The target is a cold shock domain-containing protein from Pseudonocardiaceae.

Target sequence: MESGVEYNGHVEIWHVNDGWGVVGVQGQSSKIWGHYSHIEASGFRSLAIGDRVKIKAEPADQDGYHWRATWIRKEP

Starting binder: QSKEELQQEAFEALEKERKKFLKDMTKKNAKKYLKKLKKLKKKILKKSKGKISPKFVKGMVDNLADQAEAILQ

Computed backbone of the complex, before any changes:
Amino acid sequence: MESGVEYNGHVEIWHVNDGWGVVGVQGQSSKIWGHYSHIEASGFRSLAIGDRVKIKAEPADQDGYHWRATWIRKEP
Amino acid sequence: QSKEELQQEAFEALEKERKKFLKDMTKKNAKKYLKKLKKLKKKILKKSKGKISPKFVKGMVDNLADQAEAILQ
Repeated sequence: MESGVEYNGHVEIWHVNDGWGVVGVQGQSSKIWGHYSHIEASGFRSLAIGDRVKIKAEPADQDGYHWRATWIRKEP
Repeated sequence: QSKEELQQEAFEALEKERKKFLKDMTKKNAKKYLKKLKKLKKKILKKSKGKISPKFVKGMVDNLADQAEAILQ
């Protein structure tokens, strides 16, 4: 994975109460830690397991993950 | 008021301050913005009366503070 590159991902874990989760990326073995505040939306910000997303990330150490989202957009 | 509504209101309050900061990203304004985020974090947690996780609010504030913290480094 490369920092700042847009990827196709899917939500694997989403902890609604704590506002964070994990996104798997198409063609990558690395997982991305994401937060409610990273979600770009025109209405309510929500993600659920299985949602398709566009995502950008940066290297980070977060809850045992080595990538943290910088931007997430839920796909239709 | 539901948890989801409180989460959205909390984000909107913080994001409003971020949008103001993004219009004029001086070191002076970065300091003011970070101070406002800390104050809003306390107000949000108090208003929620335990309905919003402290981890949720902390993660939100940390993410919204990134650009201002970078300016002050």

Every structure and effect on binding described here comes from computation, not experiment.

## Trial 1: Lys3 and Ser53

Q: The starting binder has no reliable pose to show contacts. What happens with glutamine in place of its Lys3 and threonine in place of Ser53?

A: Computed binding goes up sharply, making this the current lead. Both new residues hydrogen-bond to target Asn17, and Thr53 also to target Asp18. These polar contacts may anchor the binder, though neither swap is tested alone.

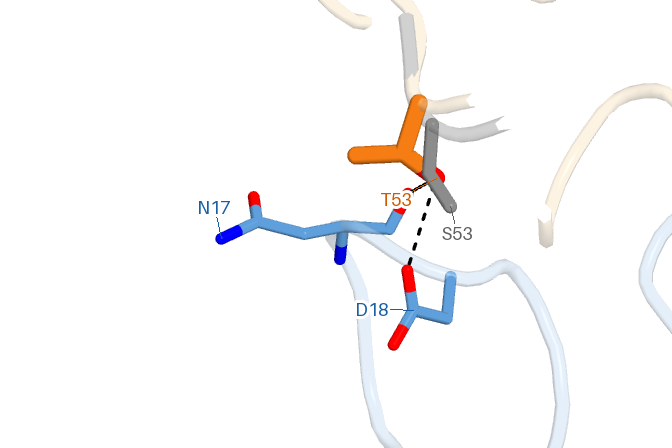
Threonine in place of Ser53 by target Asn17 and Asp18 (old side chain gray, new orange, target blue). Each close-up shows one of several predicted models, with close polar atoms joined by dashes; the text follows the consensus of the predictions, so the two can differ.

## Trial 2: Asn63

Q: In helix 3, binder Asn63 hydrogen-bonds to target Ser37 and His38. What does proline in its place do?

A: It is predicted to stabilize the complex greatly, and is kept. Pro63 rests against target Arg68, while binder Lys55 gains a salt bridge to target Asp63, and binder Phe56 and Met60 meet target His35 and Ser37, respectively. Some contacts with target Val16 and Asn17 disappear. Proline often bends helices and may reseat this one.

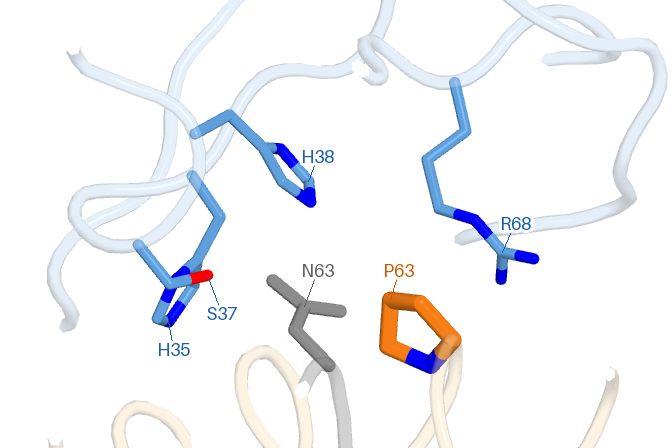
Proline in place of Asn63, with target His35, Ser37, His38 and Arg68.

## Trial 3: Gln7, Phe11, Asp62 and Pro63

Q: What about glutamate in place of Gln7, tyrosine in place of Phe11, alanine in place of Asp62 and glutamine in place of Pro63? The originals touch target Tyr36, Ser37, Arg45, Gln62 and Arg68.

A: The variant badly underperforms the current lead in silico. No dependable pose remains, possibly because the proline is gone.

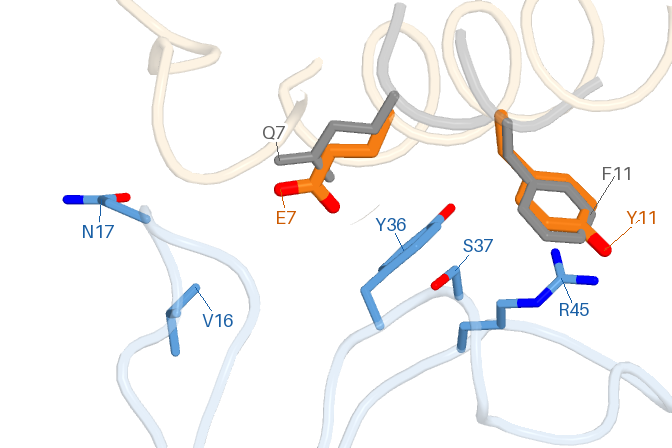
Tyrosine in place of Phe11 and glutamate in place of Gln7, near target Tyr36 and Arg45.

## Trial 4: Along helix 1

Q: Binder Gln7 and Gln8 touch target Tyr36, Phe11 touches target Ser37 and Arg45, and Leu14 has no steady partner. How about methionine in place of Gln7, glutamate in place of Gln8, histidine in place of Phe11 and phenylalanine in place of Leu14?

A: The set is expected to help, and becomes the current lead. Met7 lies against target Asn17 and Tyr36, while Glu8 hydrogen-bonds to that tyrosine and pairs with target Arg45. His11 touches target Ser37, and Phe14 makes no lasting contact. The new charge pair plausibly contributes.

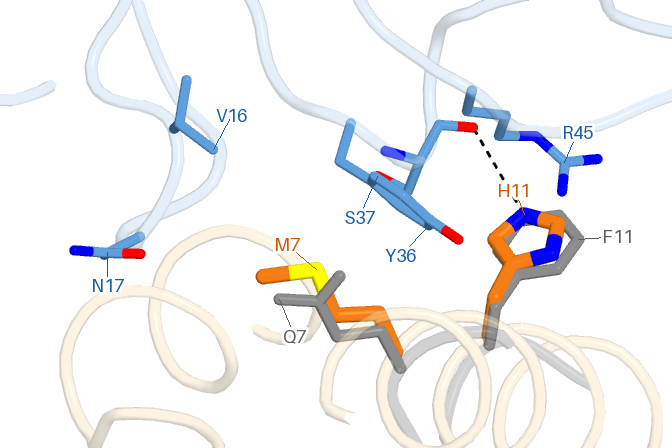
Histidine in place of Phe11 and methionine in place of Gln7, near target Asn17, Tyr36 and Ser37.

## Trial 5: Lys55 and Phe56

Q: Binder Lys55 meets target Asp18, Trp20 and Asp63, while Phe56 covers target Asp18, Gly19, His35 and Tyr36. What of arginine in place of Lys55 and tyrosine in place of Phe56?

A: Computed binding goes down. Arginine keeps the same partners, but tyrosine loses target Gly19. Its hydroxyl may shift the ring's fit.

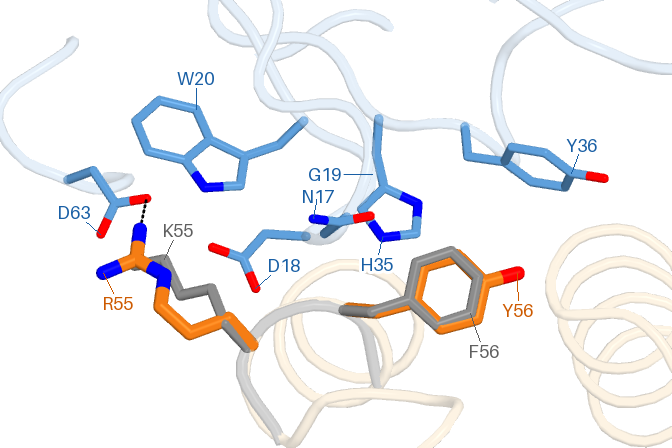
Tyrosine in place of Phe56 and arginine in place of Lys55, near target Gly19, Trp20 and Asp63.

## Trial 6: His11 and Gly59

Q: Binder His11 touches target Ser37, and Gly59 grazes target Trp33 and His35. What comes of tryptophan in place of His11 and histidine in place of Gly59?

A: Binding is much less likely, by the model. Both rings add contacts, but His59 reaches target Trp20 and Asp63 as binder Lys55 loses them, suggesting that it displaces the lysine.

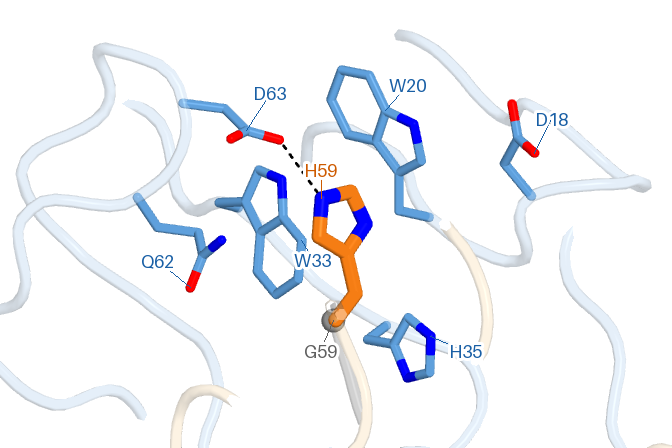
Histidine in place of Gly59, with target Trp20, Trp33, His35 and Asp63.

## Trial 7: Gln3, Thr53, Lys58 and Asp62

Q: What follows from valine in place of Gln3, glutamate in place of Thr53, arginine in place of Lys58 and leucine in place of Asp62? Lys58 only brushes target Gln62; the others hydrogen-bond to target Asn17, Asp18 and Gln62, respectively.

A: These swaps are expected to hurt severely, and no clear pose emerges. Valine and leucine side chains cannot hydrogen-bond, and glutamate may repel target Asp18.

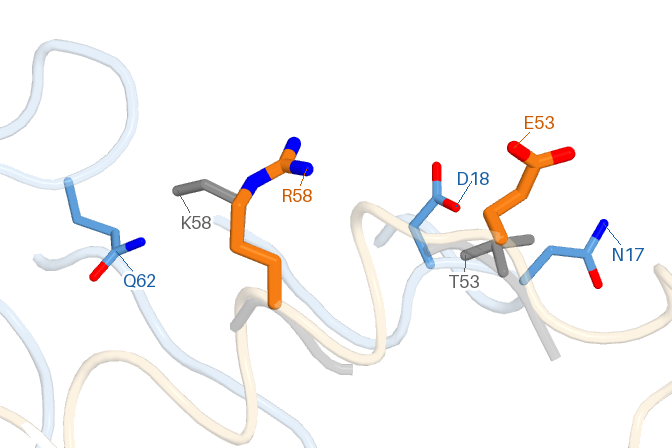
Glutamate in place of Thr53 and arginine in place of Lys58, overlaid on the earlier pose by target Asp18 and Gln62.

## Trial 8: Glu8, Thr53, Lys55 and Pro63

Q: These binder residues' partners include target Arg45, Asp18, Asp63 and Arg68, respectively. How about aspartate in place of Glu8, valine in place of Thr53 and glutamate in place of both Lys55 and Pro63?

A: Computed binding plunges, leaving no trustworthy pose. Reversing the charge at position 55, beside target aspartates, is one likely cause.

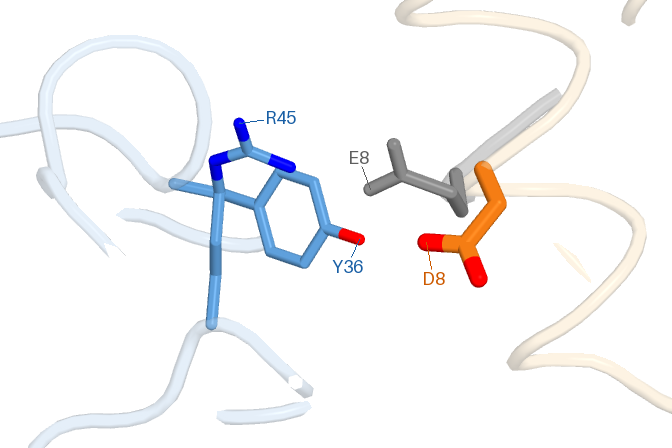
Aspartate in place of Glu8, overlaid on the earlier pose by target Tyr36 and Arg45.

## Trial 9: Met60 and Asp62

Q: Binder Met60 touches target His35 and Ser37, and Asp62 engages target Gln62. What do histidine in place of Met60 and glycine in place of Asp62 bring?

A: They are predicted to destabilize the complex greatly. His60 keeps the packing but lacks the backbone hydrogen bond to target His35. Glycine gives up target Gln62 and may loosen the helix.

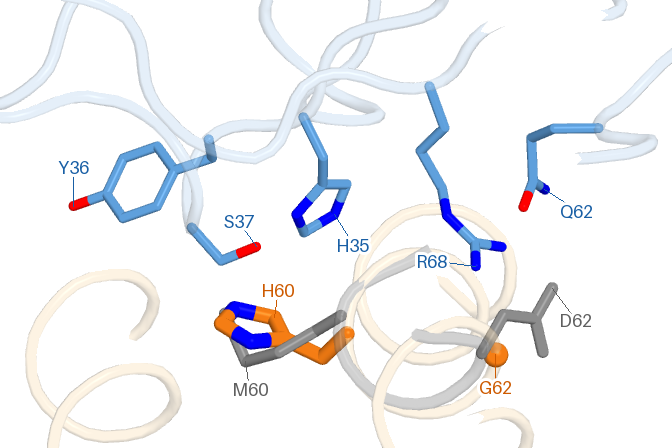
Histidine in place of Met60 and glycine in place of Asp62, near target His35, Ser37 and Gln62.

## Trial 10: Met7

Q: Binder Met7 lies against target Asn17 and Tyr36. Does leucine in its place matter?

A: Computed binding is about unchanged, and methionine stays. Leucine retains target Tyr36, which may be enough, although binder Gln3 and Glu8 lose hydrogen bonds.

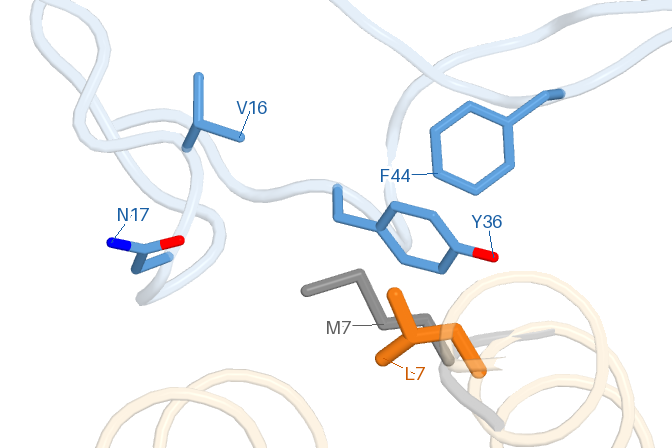
Leucine in place of Met7, with target Asn17 and Tyr36.

## Trial 11: His11 and Met60

Q: Both binder residues touch target Ser37, and Met60's backbone hydrogen-bonds to target His35. What about tyrosine in place of His11 and proline in place of Met60?

A: By the model, this variant is far less likely to bind. Its pose is uncertain; proline may distort backbone that meets the target directly.

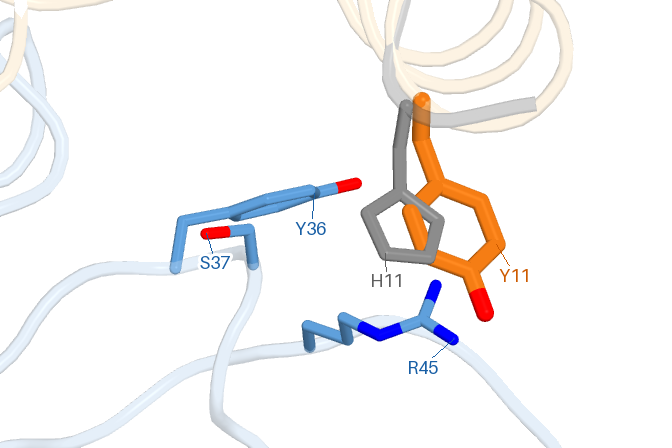
Tyrosine in place of His11, overlaid on the earlier pose by target Ser37 and Arg45.

## Trial 12: Gln3, Lys55, Phe56 and Met60

Q: What happens with leucine in place of Gln3, arginine in place of Lys55, asparagine in place of Phe56 and histidine in place of Met60? The originals' contacts include target Asn17 through Trp20 and His35 through Ser37.

A: In silico, the variant underperforms by a wide margin. Leu3 loses target Asn17, while Asn56 hydrogen-bonds to target Asp18 but no longer packs against Gly19, His35 or Tyr36. Losing the ring probably contributes.

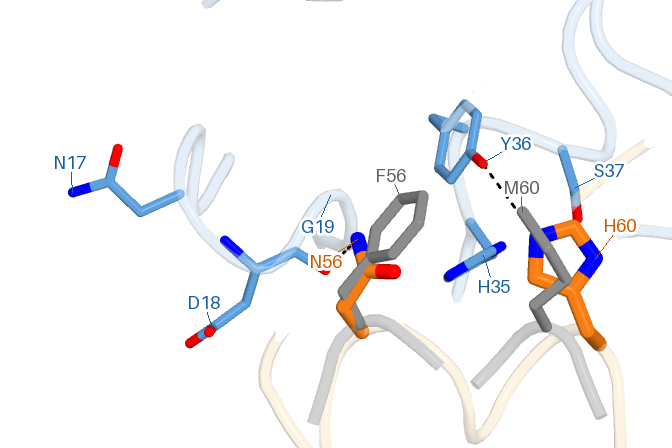
Asparagine in place of Phe56 and histidine in place of Met60, near target Asp18, His35 and Tyr36.

## Trial 13: His11, Gly59, Pro63 and Asp66

Q: Binder His11 meets target Ser37, Gly59 skims target Trp33 and His35, and Pro63 and Asp66 engage target Arg68. What of tyrosine in place of His11, phenylalanine in place of Gly59, glutamine in place of Pro63 and glycine in place of Asp66?

A: Computed binding falls steeply. The rings add packing, but positions 63 and 66 release target Arg68, costing a salt bridge. Those losses may outweigh the gains.

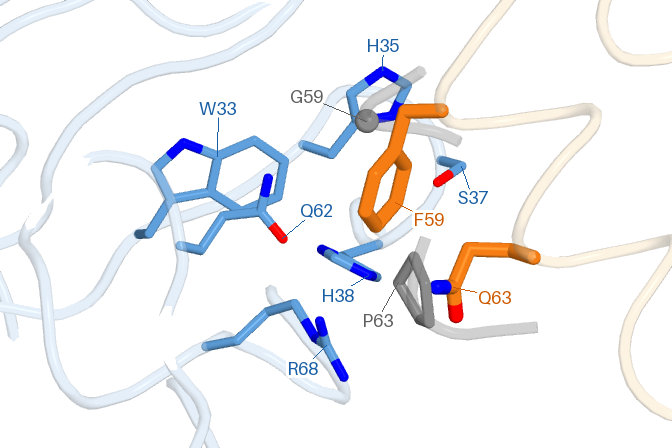
Phenylalanine in place of Gly59 and glutamine in place of Pro63, near target Trp33, His38 and Arg68.

## Trial 14: His11 and Phe56

Q: How do phenylalanine in place of His11, by target Ser37, and leucine in place of Phe56, by target His35 and Tyr36, fare?

A: The pair is expected to hurt greatly. Phe11 adds target Arg45, but Leu56 stops packing against target His35 and Tyr36, which probably favor an aromatic partner.

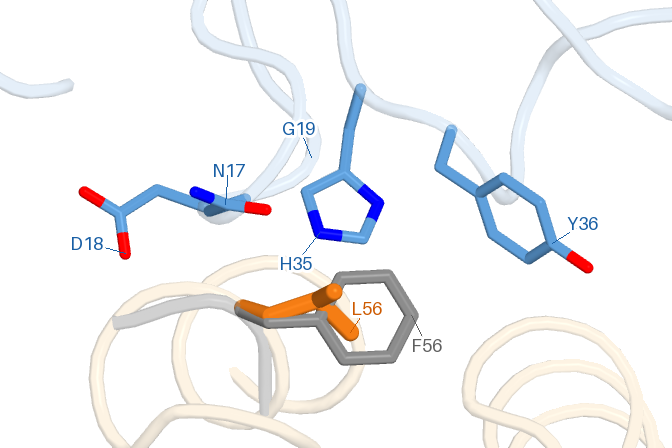
Leucine in place of Phe56, with target Gly19, His35 and Tyr36.

## Trial 15: Gln3, Gly59, Asp62 and Asp66

Q: What about arginine in place of Gln3, asparagine in place of Gly59, glutamate in place of Asp62 and glycine in place of Asp66? The originals sit by target Asn17, Trp33, Gln62 and Arg68, respectively.

A: A much less stable complex is predicted. Arg3 keeps target Asn17 and Asn59 presses against target Trp33 and His35, but positions 62 and 66 lose their partners, perhaps freeing that end of helix 3.

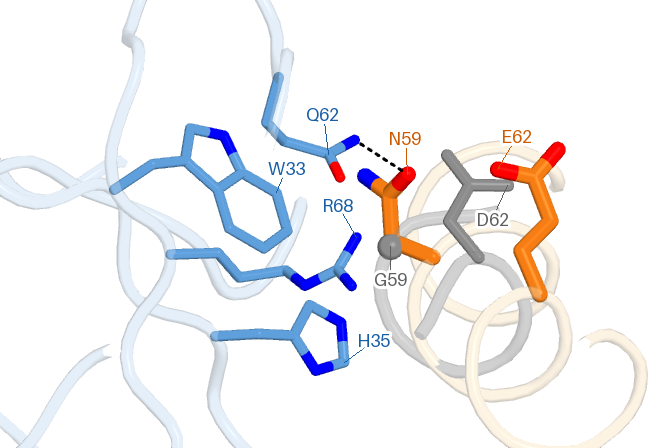
Asparagine in place of Gly59 and glutamate in place of Asp62, near target Trp33, His35 and Gln62.

## Trial 16: Met7 and Phe56

Q: Both binder residues touch target Tyr36. What comes of leucine in place of Met7 with tyrosine in place of Phe56?

A: Computed binding goes down sharply. Tyr56 keeps the ring's contacts and adds target Asn17, while binder Gln3 and Glu8 lose hydrogen bonds, as with leucine alone. Since that swap was neutral, tyrosine seems responsible, though the contacts do not explain why.

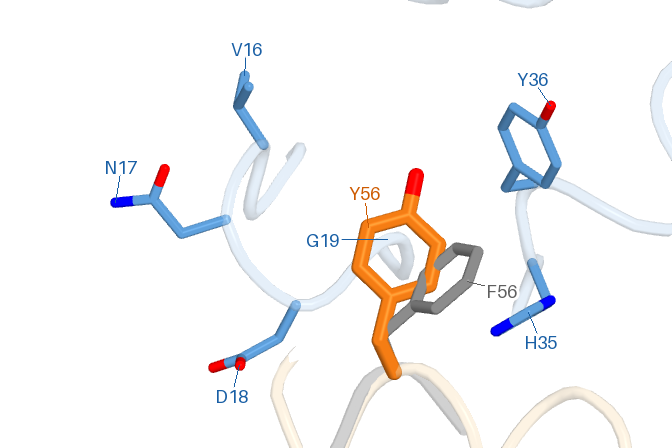
Tyrosine in place of Phe56, with target Asn17, His35 and Tyr36.

## What this target wants

The best design comes from trial 4 and carries the swaps from trials 1 and 2. It far outperforms the start in silico, with a confidently predicted interface.

Final binder: QSQEELMEEAHEAFEKERKKFLKDMTKKNAKKYLKKLKKLKKKILKKSKGKITPKFVKGMVDPLADQAEAILQ

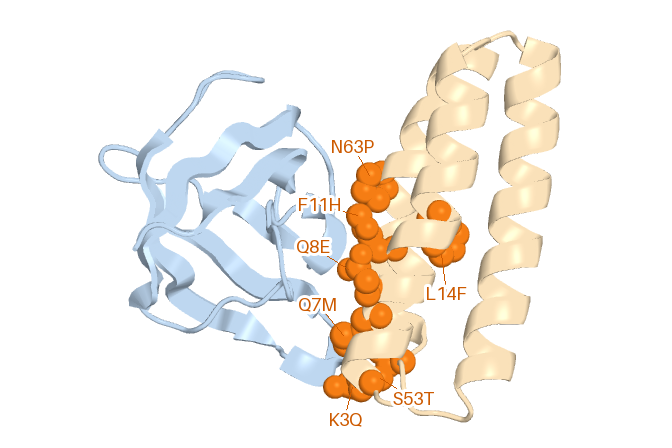
The final complex, with the target pale blue, the binder pale orange and changed side chains as orange spheres.

The predictions favor a binder whose helix 3 sets Phe56 and Met60 against the target's His35 to Ser37 stretch, with Pro63 beside target Arg68. Around them, they favor matched charges: binder Lys55, Glu8 and Asp66 opposite target Asp63, Arg45 and Arg68. Polar binder residues Gln3, Thr53 and Asp62 supply hydrogen bonds, and position 7 accepts methionine or leucine against target Tyr36.

The predictions disfavor replacing binder Phe56 or Met60, enlarging Gly59, placing acids near the target's aspartates, and putting glycine at 62 or 66, although each warning comes from combined swaps. In these models, extra contacts offer little when established ones are lost.